# A nanobody interface with bacterial Immunity protein 40

## The starting interface

The starting design is a 122-residue nanobody (VHH) that sits against strands, loops and a helical segment of bacterial Immunity protein 40, mainly through CDR2 and CDR3. All structures and binding effects described here are computed, and none has been measured experimentally.

Target sequence: MTKEEYLNKHIYQGLKNLNTGFDAPSIYYFSENDFQVILKRVEEKGIGLTGIEPWQNGEYFDVKCFEDYDKLSTNSRWYWKAFEEFCKLNIRDLQFAASFYIPQENLISI

Starting design: EVQLVESGGGVVQPGRSLRLSCAASGFTFSRYLMHWVRQAPGKGLEWIGNIYPKGKTYYNPSLKSLVTISRDDSTNTLYLQMNSLRAEDTAIYYCARSKGLAGFDLDYLDYWGKGTLVTVSS

In silico complex, binder last:
Amino acid sequence: MTKEEYLNKHIYQGLKNLNTGFDAPSIYYFSENDFQVILKRVEEKGIGLTGIEPWQNGEYFDVKCFEDYDKLSTNSRWYWKAFEEFCKLNIRDLQFAASFYIPQENLISI
Amino acid sequence: EVQLVESGGGVVQPGRSLRLSCAASGFTFSRYLMHWVRQAPGKGLEWIGNIYPKGKTYYNPSLKSLVTISRDDSTNTLYLQMNSLRAEDTAIYYCARSKGLAGFDLDYLDYWGKGTLVTVSS
Repeated sequence: MTKEEYLNKHIYQGLKNLNTGFDAPSIYYFSENDFQVILKRVEEKGIGLTGIEPWQNGEYFDVKCFEDYDKLSTNSRWYWKAFEEFCKLNIRDLQFAASFYIPQENLISI
Repeated sequence: EVQLVESGGGVVQPGRSLRLSCAASGFTFSRYLMHWVRQAPGKGLEWIGNIYPKGKTYYNPSLKSLVTISRDDSTNTLYLQMNSLRAEDTAIYYCARSKGLAGFDLDYLDYWGKGTLVTVSS
């Protein structure tokens, strides 16, 4: 299956996409609460997160990438730490997107 | 209309440095991620790196020590500084843009320049 199909089936399922057209239609944005669910699912699947990119009012706010924290995008400590750092800013209207690394073995699984 | 025009390519000796420029027009440059991508003769596309609005940069790990990406939002210009050039750096160099979320995934690059040829030859 494609990366997009995998994300829709396993990661994004049942969560509200906040992208009203301010970014490319394939990029999903989530509330802080829903993004926590995204990270739990990524961790459960053992896939990687390469970057976390909060936006505010349809505009880029900041980015954190695994390279700033760890050598492995699959190490869950980096993205939980990065997400915690964003949450500590106490900014209520951040909309979160992420970029993913999906190992080839996960894309060919049944 | 969105336009990206690369310049600064040419023939350069191994071990030298070269700075490429990309002039952008037709969009609000400061709000977009900008990228450099190259294609060596007979090879596939290779992502070099990007620069976010506000200036944060990320690089292809294999090229990280050799390149620096910068932007000047006042002149709508993207730059690629390349150091210690090698024959394997011979390629067409493209600038491209995305609005967000563009690590190594070239599928998010919506507009590309025509490219500028860099030839590293002794």

Numbering runs sequentially along each chain, without an antibody scheme, and residues belong to the binder unless assigned to the target.

In CDR2, Tyr52, Pro53 and Lys54 gather around target Tyr60, Lys56 hydrogen-bonds to the backbone of target Val63, and Tyr58 hydrogen-bonds to target Asp68. In CDR3, Lys99 lies against target Phe22, Asp23 and Trp55, Leu101 sits among target Ile27, Glu53, Ala97 and Ala98, and Tyr108 also meets target Ile27. CDR1 contributes a salt bridge from Arg31 to target Glu59. Each variant is made from, and compared with, the best design so far.

## Positions across the CDRs

L101A/F104R is predicted to boost binding and is carried forward. Ala101 retains contact with target Glu53 but gives up the leucine's nonpolar contacts and backbone hydrogen bond. Phe104 has no stable partner, whereas Arg104 forms a salt bridge with target Glu67. The new charge pair may outweigh the lost packing, although the two changes are not tested separately.

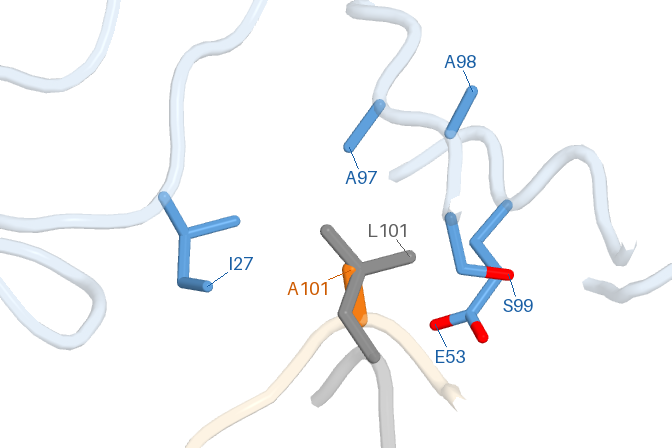
L101A near target Ile27, Glu53, Ala97 and Ala98, with the old side chain in gray, the new one in orange and target residues in blue. Dashes in these pictures mark polar contacts in a single prediction; the text follows the consensus of the predictions, so the two can differ.

P53W is a far poorer predicted binder and is discarded. Pro53 rests against target Tyr60, but with tryptophan the binder cannot be placed reliably, so its new contacts are unknown. The bulky ring may not fit, or the loop may need proline's rigidity.

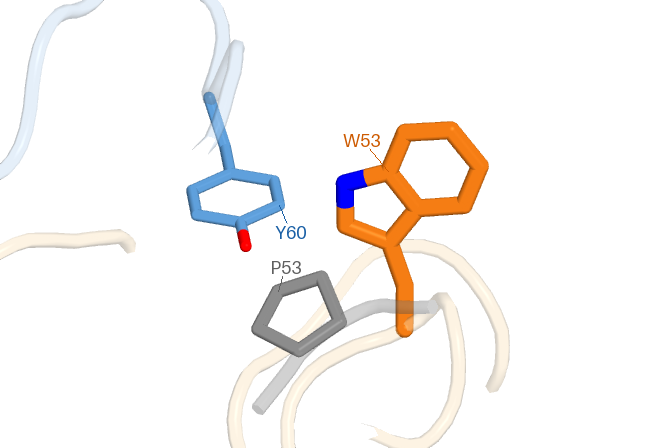
P53W beside target Tyr60.

With R31S the modelled interface improves, and the change is kept. Ser31 loses the salt bridge to target Glu59 and finds no lasting replacement. Elsewhere, the Ala101 backbone gains hydrogen bonds to target Asp23 and Tyr29. The benefit appears indirect, perhaps because releasing CDR1 lets CDR3 settle more favorably.

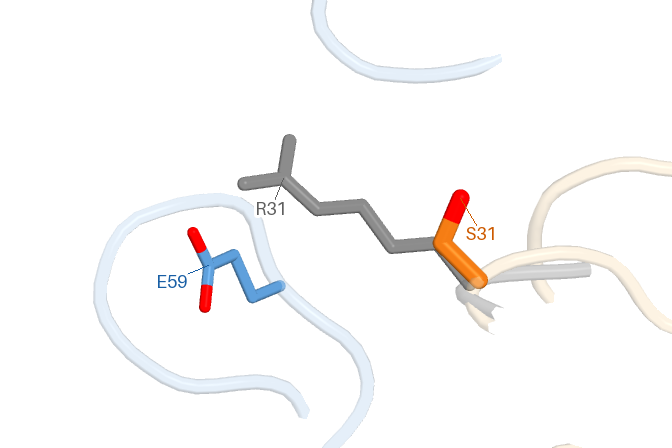
R31S beside target Glu59.

G103Q is predicted to bind more weakly, so Gly103 stays. The glycine only grazes target Glu53 and Ser99, while glutamine lies against target Ser99 and hydrogen-bonds to the backbone of target Ala98. However, Ala101 loses its backbone hydrogen bond to target Tyr29, suggesting that the larger residue fits at a cost to the rest of the loop.

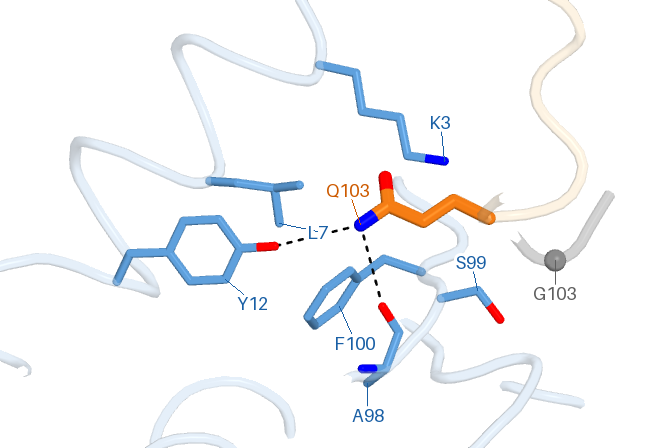
G103Q near target Ala98, Ser99 and Phe100.

## CDR2 and the adjoining CDR3 surface

K56L/K99Y is predicted to diminish binding and is not kept. Lys56 forms a salt bridge with target Asp62 and a hydrogen bond to the backbone of target Val63, and leucine can supply neither. Position 99 trades contact with target Trp55 for target Ala24, while Tyr52 disengages from target Glu53. The lost polar contacts are a plausible cause, but either change could contribute.

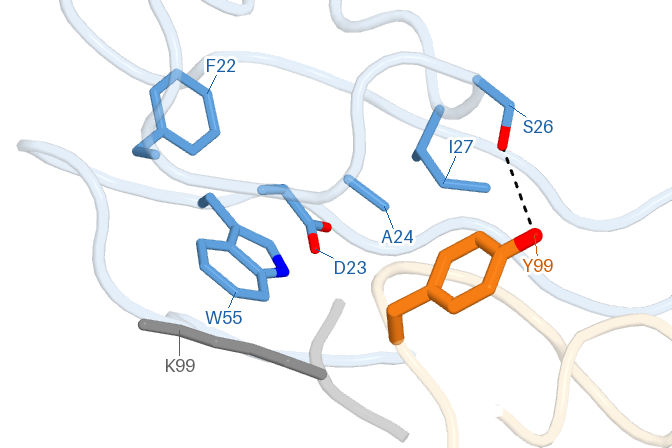
K99Y near target Phe22, Asp23, Ala24 and Trp55.

The modelled interface deteriorates sharply with Y52M/K99Y, which is dropped. Tyr52 hydrogen-bonds to target Glu53 and lies against target Tyr60 and Val63, whereas methionine reaches only target Val63 and Cys65. Tyr99 meets target Ala24 and Ile27. The binder also moves, and Lys56 switches from target Asp62 to target Asp68. The ring at position 52 may therefore help hold CDR2 in place.

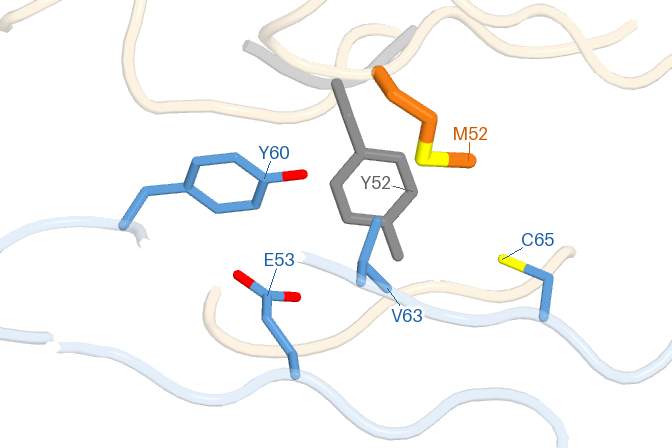
Y52M among target Glu53, Tyr60, Val63 and Cys65.

L33V/G103Q is a better predicted binder and becomes the best design so far. Gln103 again engages target Ala98 and Ser99 and now also reaches target Ile27, while the Ala102 backbone gains a hydrogen bond to target Glu53. Neither leucine nor valine at position 33 contacts the target consistently. Because G103Q alone is unfavorable in the same background, L33V makes the difference, possibly by giving CDR3 room to adjust. Its effect without Gln103 is untested.

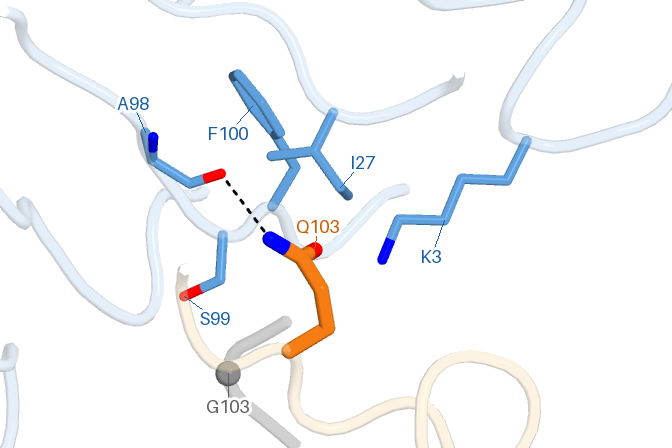
G103Q near target Ile27, Ala98 and Ser99.

Y52R/K54H is predicted to bind far more weakly and is set aside. Arg52 keeps contact with target Tyr60 and Val63 and forms a salt bridge with target Glu53. His54 leans on target Tyr60, where the lysine only brushes target Phe61. These gains come with losses, including the Lys56 salt bridge and the Gln103 hydrogen bond, so a locally sensible charge pair may disturb the wider network.

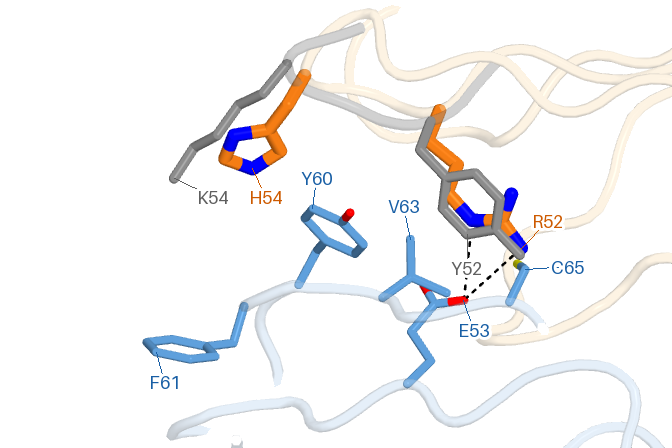
Y52R/K54H near target Glu53, Tyr60, Phe61 and Val63.

## The middle of CDR3 and its neighbors

G100L/R104S is predicted to diminish binding greatly and is rejected. Gly100 hydrogen-bonds through its backbone to target Asp23, whereas Leu100 lodges against target Ile27 and Ala97 to Ser99. Ser104 loses the arginine's contacts with target Thr50 and Glu67. The binder is displaced and the CDR3 backbone hydrogen bonds rearrange, which could reflect added bulk, lost charge or both.

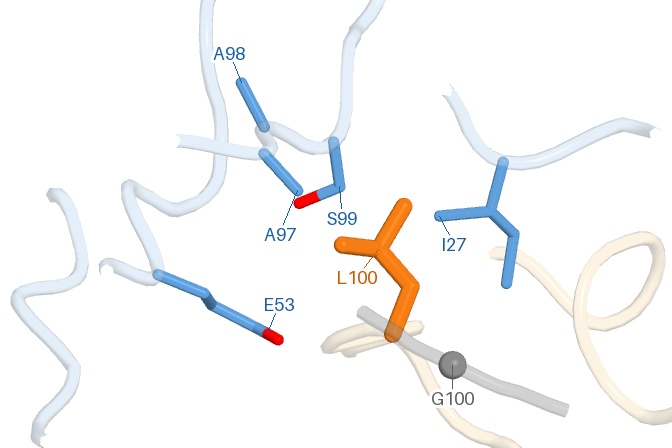
G100L near target Ile27, Ala97, Ala98 and Ser99, with the old binder superimposed on the new pose.

A102F is a poorer predicted binder, and alanine is retained. Both residues make the same backbone hydrogen bond to target Glu53, and the ring adds no contact. Lys56 comes close to the like-charged target Lys64, but the local contacts do not explain the result.

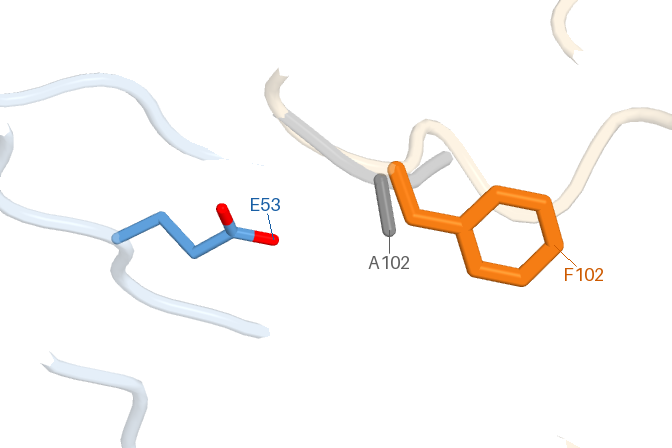
A102F beside target Glu53.

With V33I/G100A the modelled interface deteriorates markedly, and neither change is kept. Ile33 just reaches target Glu53, and Ala100 preserves the backbone bond to target Asp23 while adding contact with target Ile27. Although new hydrogen bonds appear elsewhere, Gln103 loses its hold on target Ala98 and Ser99. Even small increases in volume may be enough to reshape this loop.

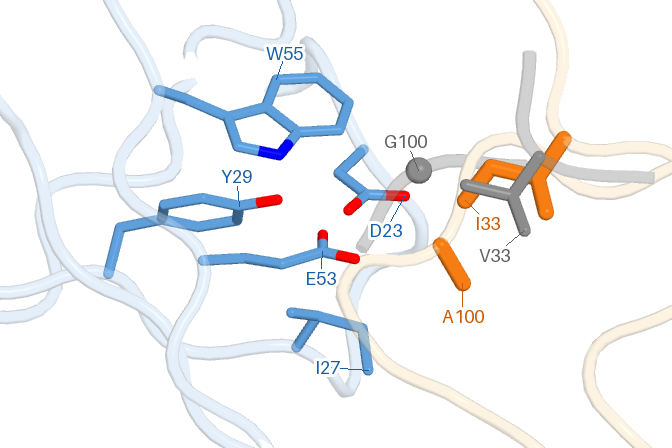
V33I/G100A near target Asp23, Ile27, Tyr29 and Glu53.

Y52L/R104E is a much poorer predicted binder and is discarded. Of the tyrosine's partners, Leu52 keeps only target Val63. Glu104 makes no persistent contact, as might be expected of an acid replacing the partner of target Glu67. The binder repositions, bringing Tyr32 to target Asp23 and Trp55 but pulling Lys56 away from target Asp62.

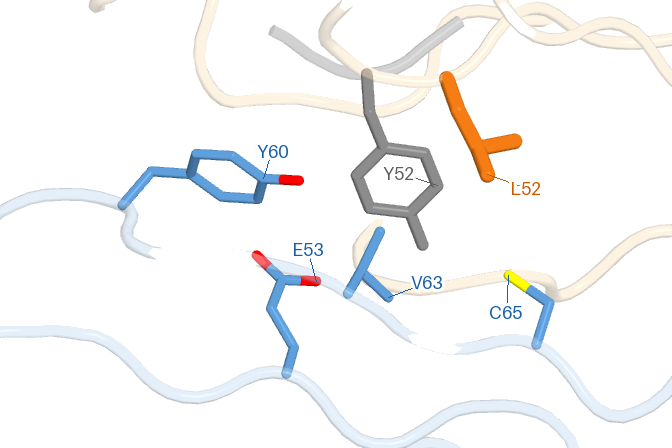
Y52L among target Glu53, Tyr60, Val63 and Cys65.

## Tyr108, Tyr58 and the surrounding loops

P53N/Y108K is predicted to bind much more weakly and is not adopted. Asn53 still meets target Tyr60, and Lys108 keeps contact with target Ile27 while adding a hydrogen bond to target Ser26. Meanwhile, Ala101 exchanges its backbone bond to target Asp23 for one to target Glu53, and Tyr58 leaves target Glu67. These modest differences do not readily account for so large a decline.

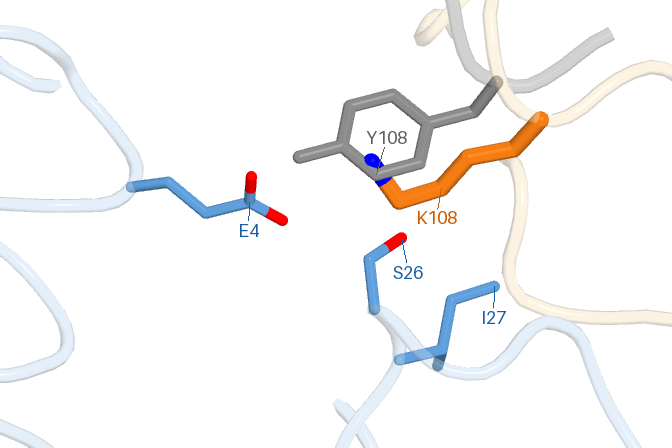
Y108K near target Glu4, Ser26 and Ile27.

Y108P is predicted to diminish binding, so the tyrosine remains. Its ring rests on target Ile27, which proline hardly reaches. Reduced nonpolar contact is a likely cause, and proline may also constrain the backbone.

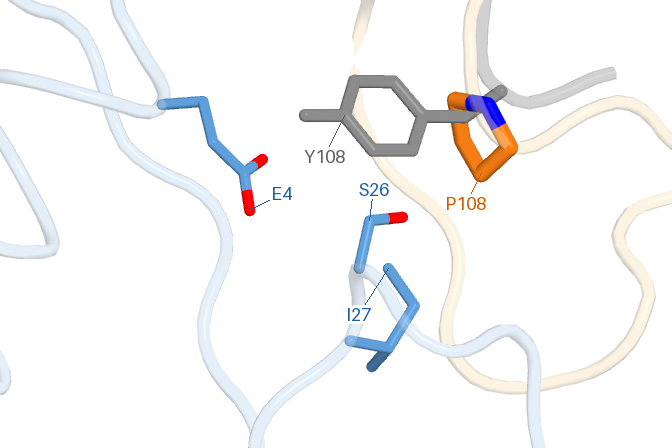
Y108P near target Glu4, Ser26 and Ile27.

The modelled interface deteriorates substantially with Y58F, which is rejected. Tyr58 lies along target Cys65, Glu67 and Asp68 and hydrogen-bonds to the last of these. Phenylalanine contacts only target Val63 and Cys65, and Tyr108 also parts from target Ile27. Since only a hydroxyl is removed, its bond to the acidic helix appears to be an important anchor.

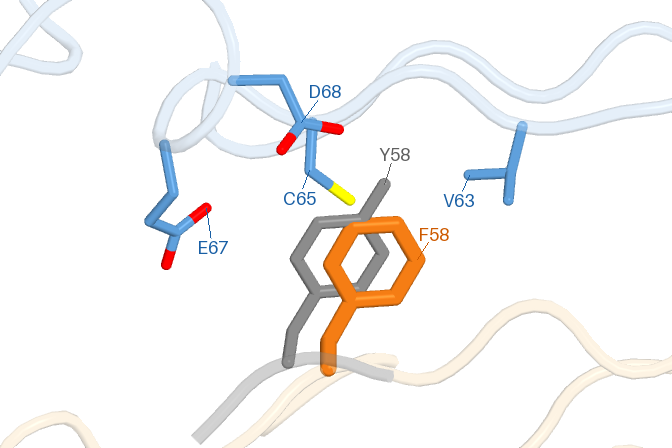
Y58F near target Val63, Cys65, Glu67 and Asp68.

A101Y/A102Y is a far poorer predicted binder, and both alanines stay. Tyr101 reaches target Ala97 and Ala98, but its backbone bonds to target Glu53 in place of target Asp23 and Tyr29. Tyr102 loses the alanine's backbone bond and merely skims the surface, while Gln103 loses interactions with target Ile27 and Ala98. The paired rings probably keep the backbone from seating as before.

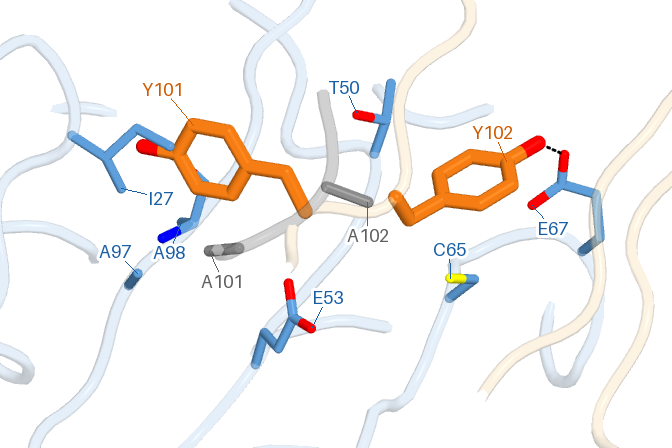
A101Y/A102Y near target Ile27, Glu53, Ala97 and Ala98.

S31Y/Y58I is predicted to diminish binding severely and is dropped. Tyr31, like serine, has no stable target partner. Ile58 keeps only target Cys65, losing the hydrogen bond to target Asp68, and Lys56 loses its polar contacts. This agrees with the Y58F result, although a contribution from position 31 cannot be excluded.

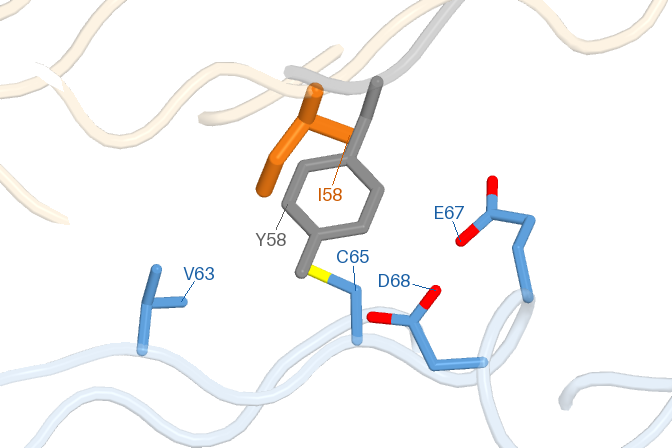
Y58I near target Val63, Cys65, Glu67 and Asp68.

K56W/Y108T is predicted to bind far more weakly and is not retained. Trp56 lies against target Tyr60 and Asp62 but lacks the lysine's salt bridge and its hydrogen bond to target Val63. Thr108 still contacts target Ile27. As with leucine at position 56, nonpolar bulk seems a poor substitute for the charged amine, though neither replacement is tested alone.

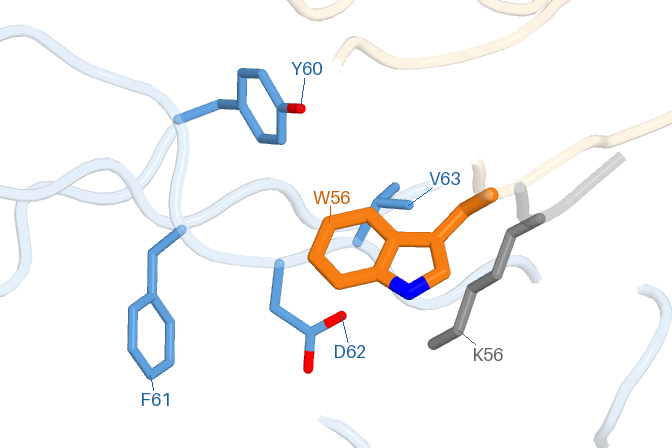
K56W near target Tyr60, Phe61, Asp62 and Val63.

## The interface as a whole

The best design overall carries R31S/L33V/L101A/G103Q/F104R. It is a far better predicted binder than the starting design, and its interface is modelled with confidence.

Final design: EVQLVESGGGVVQPGRSLRLSCAASGFTFSSYVMHWVRQAPGKGLEWIGNIYPKGKTYYNPSLKSLVTISRDDSTNTLYLQMNSLRAEDTAIYYCARSKGAAQRDLDYLDYWGKGTLVTVSS

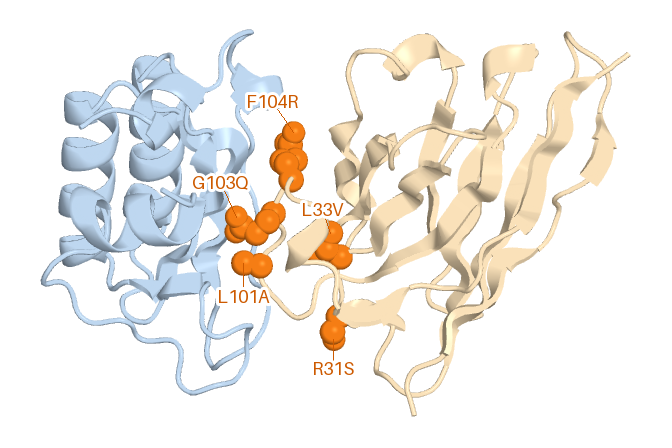
The final complex, with the target in pale blue, the binder in pale orange and side chains that differ from the start as orange spheres.

The predictions favor a binder that meets this target's acidic residues with well-placed hydrogen-bond donors and positive charges. In CDR2, that means a tyrosine at position 58 bonding to target Asp68, a lysine at 56 paired with target Asp62, and Tyr52 and Pro53 against target Tyr60. Single changes support Tyr58 and Pro53, while the evidence for Tyr52 and Lys56 comes from paired changes.

In CDR3, the predictions favor small residues at positions 100 to 102, whose backbone bonds to target Asp23, Tyr29 and Glu53. Beside them, Arg104 pairs with target Glu67 and Tyr108 covers target Ile27. Gln103 is favored with Val33 but not with Leu33, and serine is preferred to arginine at position 31, even at the cost of a salt bridge.

The changes to avoid, according to the predictions, are adding bulk at positions 100 to 102, removing the Tyr58 hydroxyl, replacing Tyr52, Pro53 or Tyr108, and losing the positive charge at 56 or 104. A new local contact seldom helps when it displaces the existing polar network.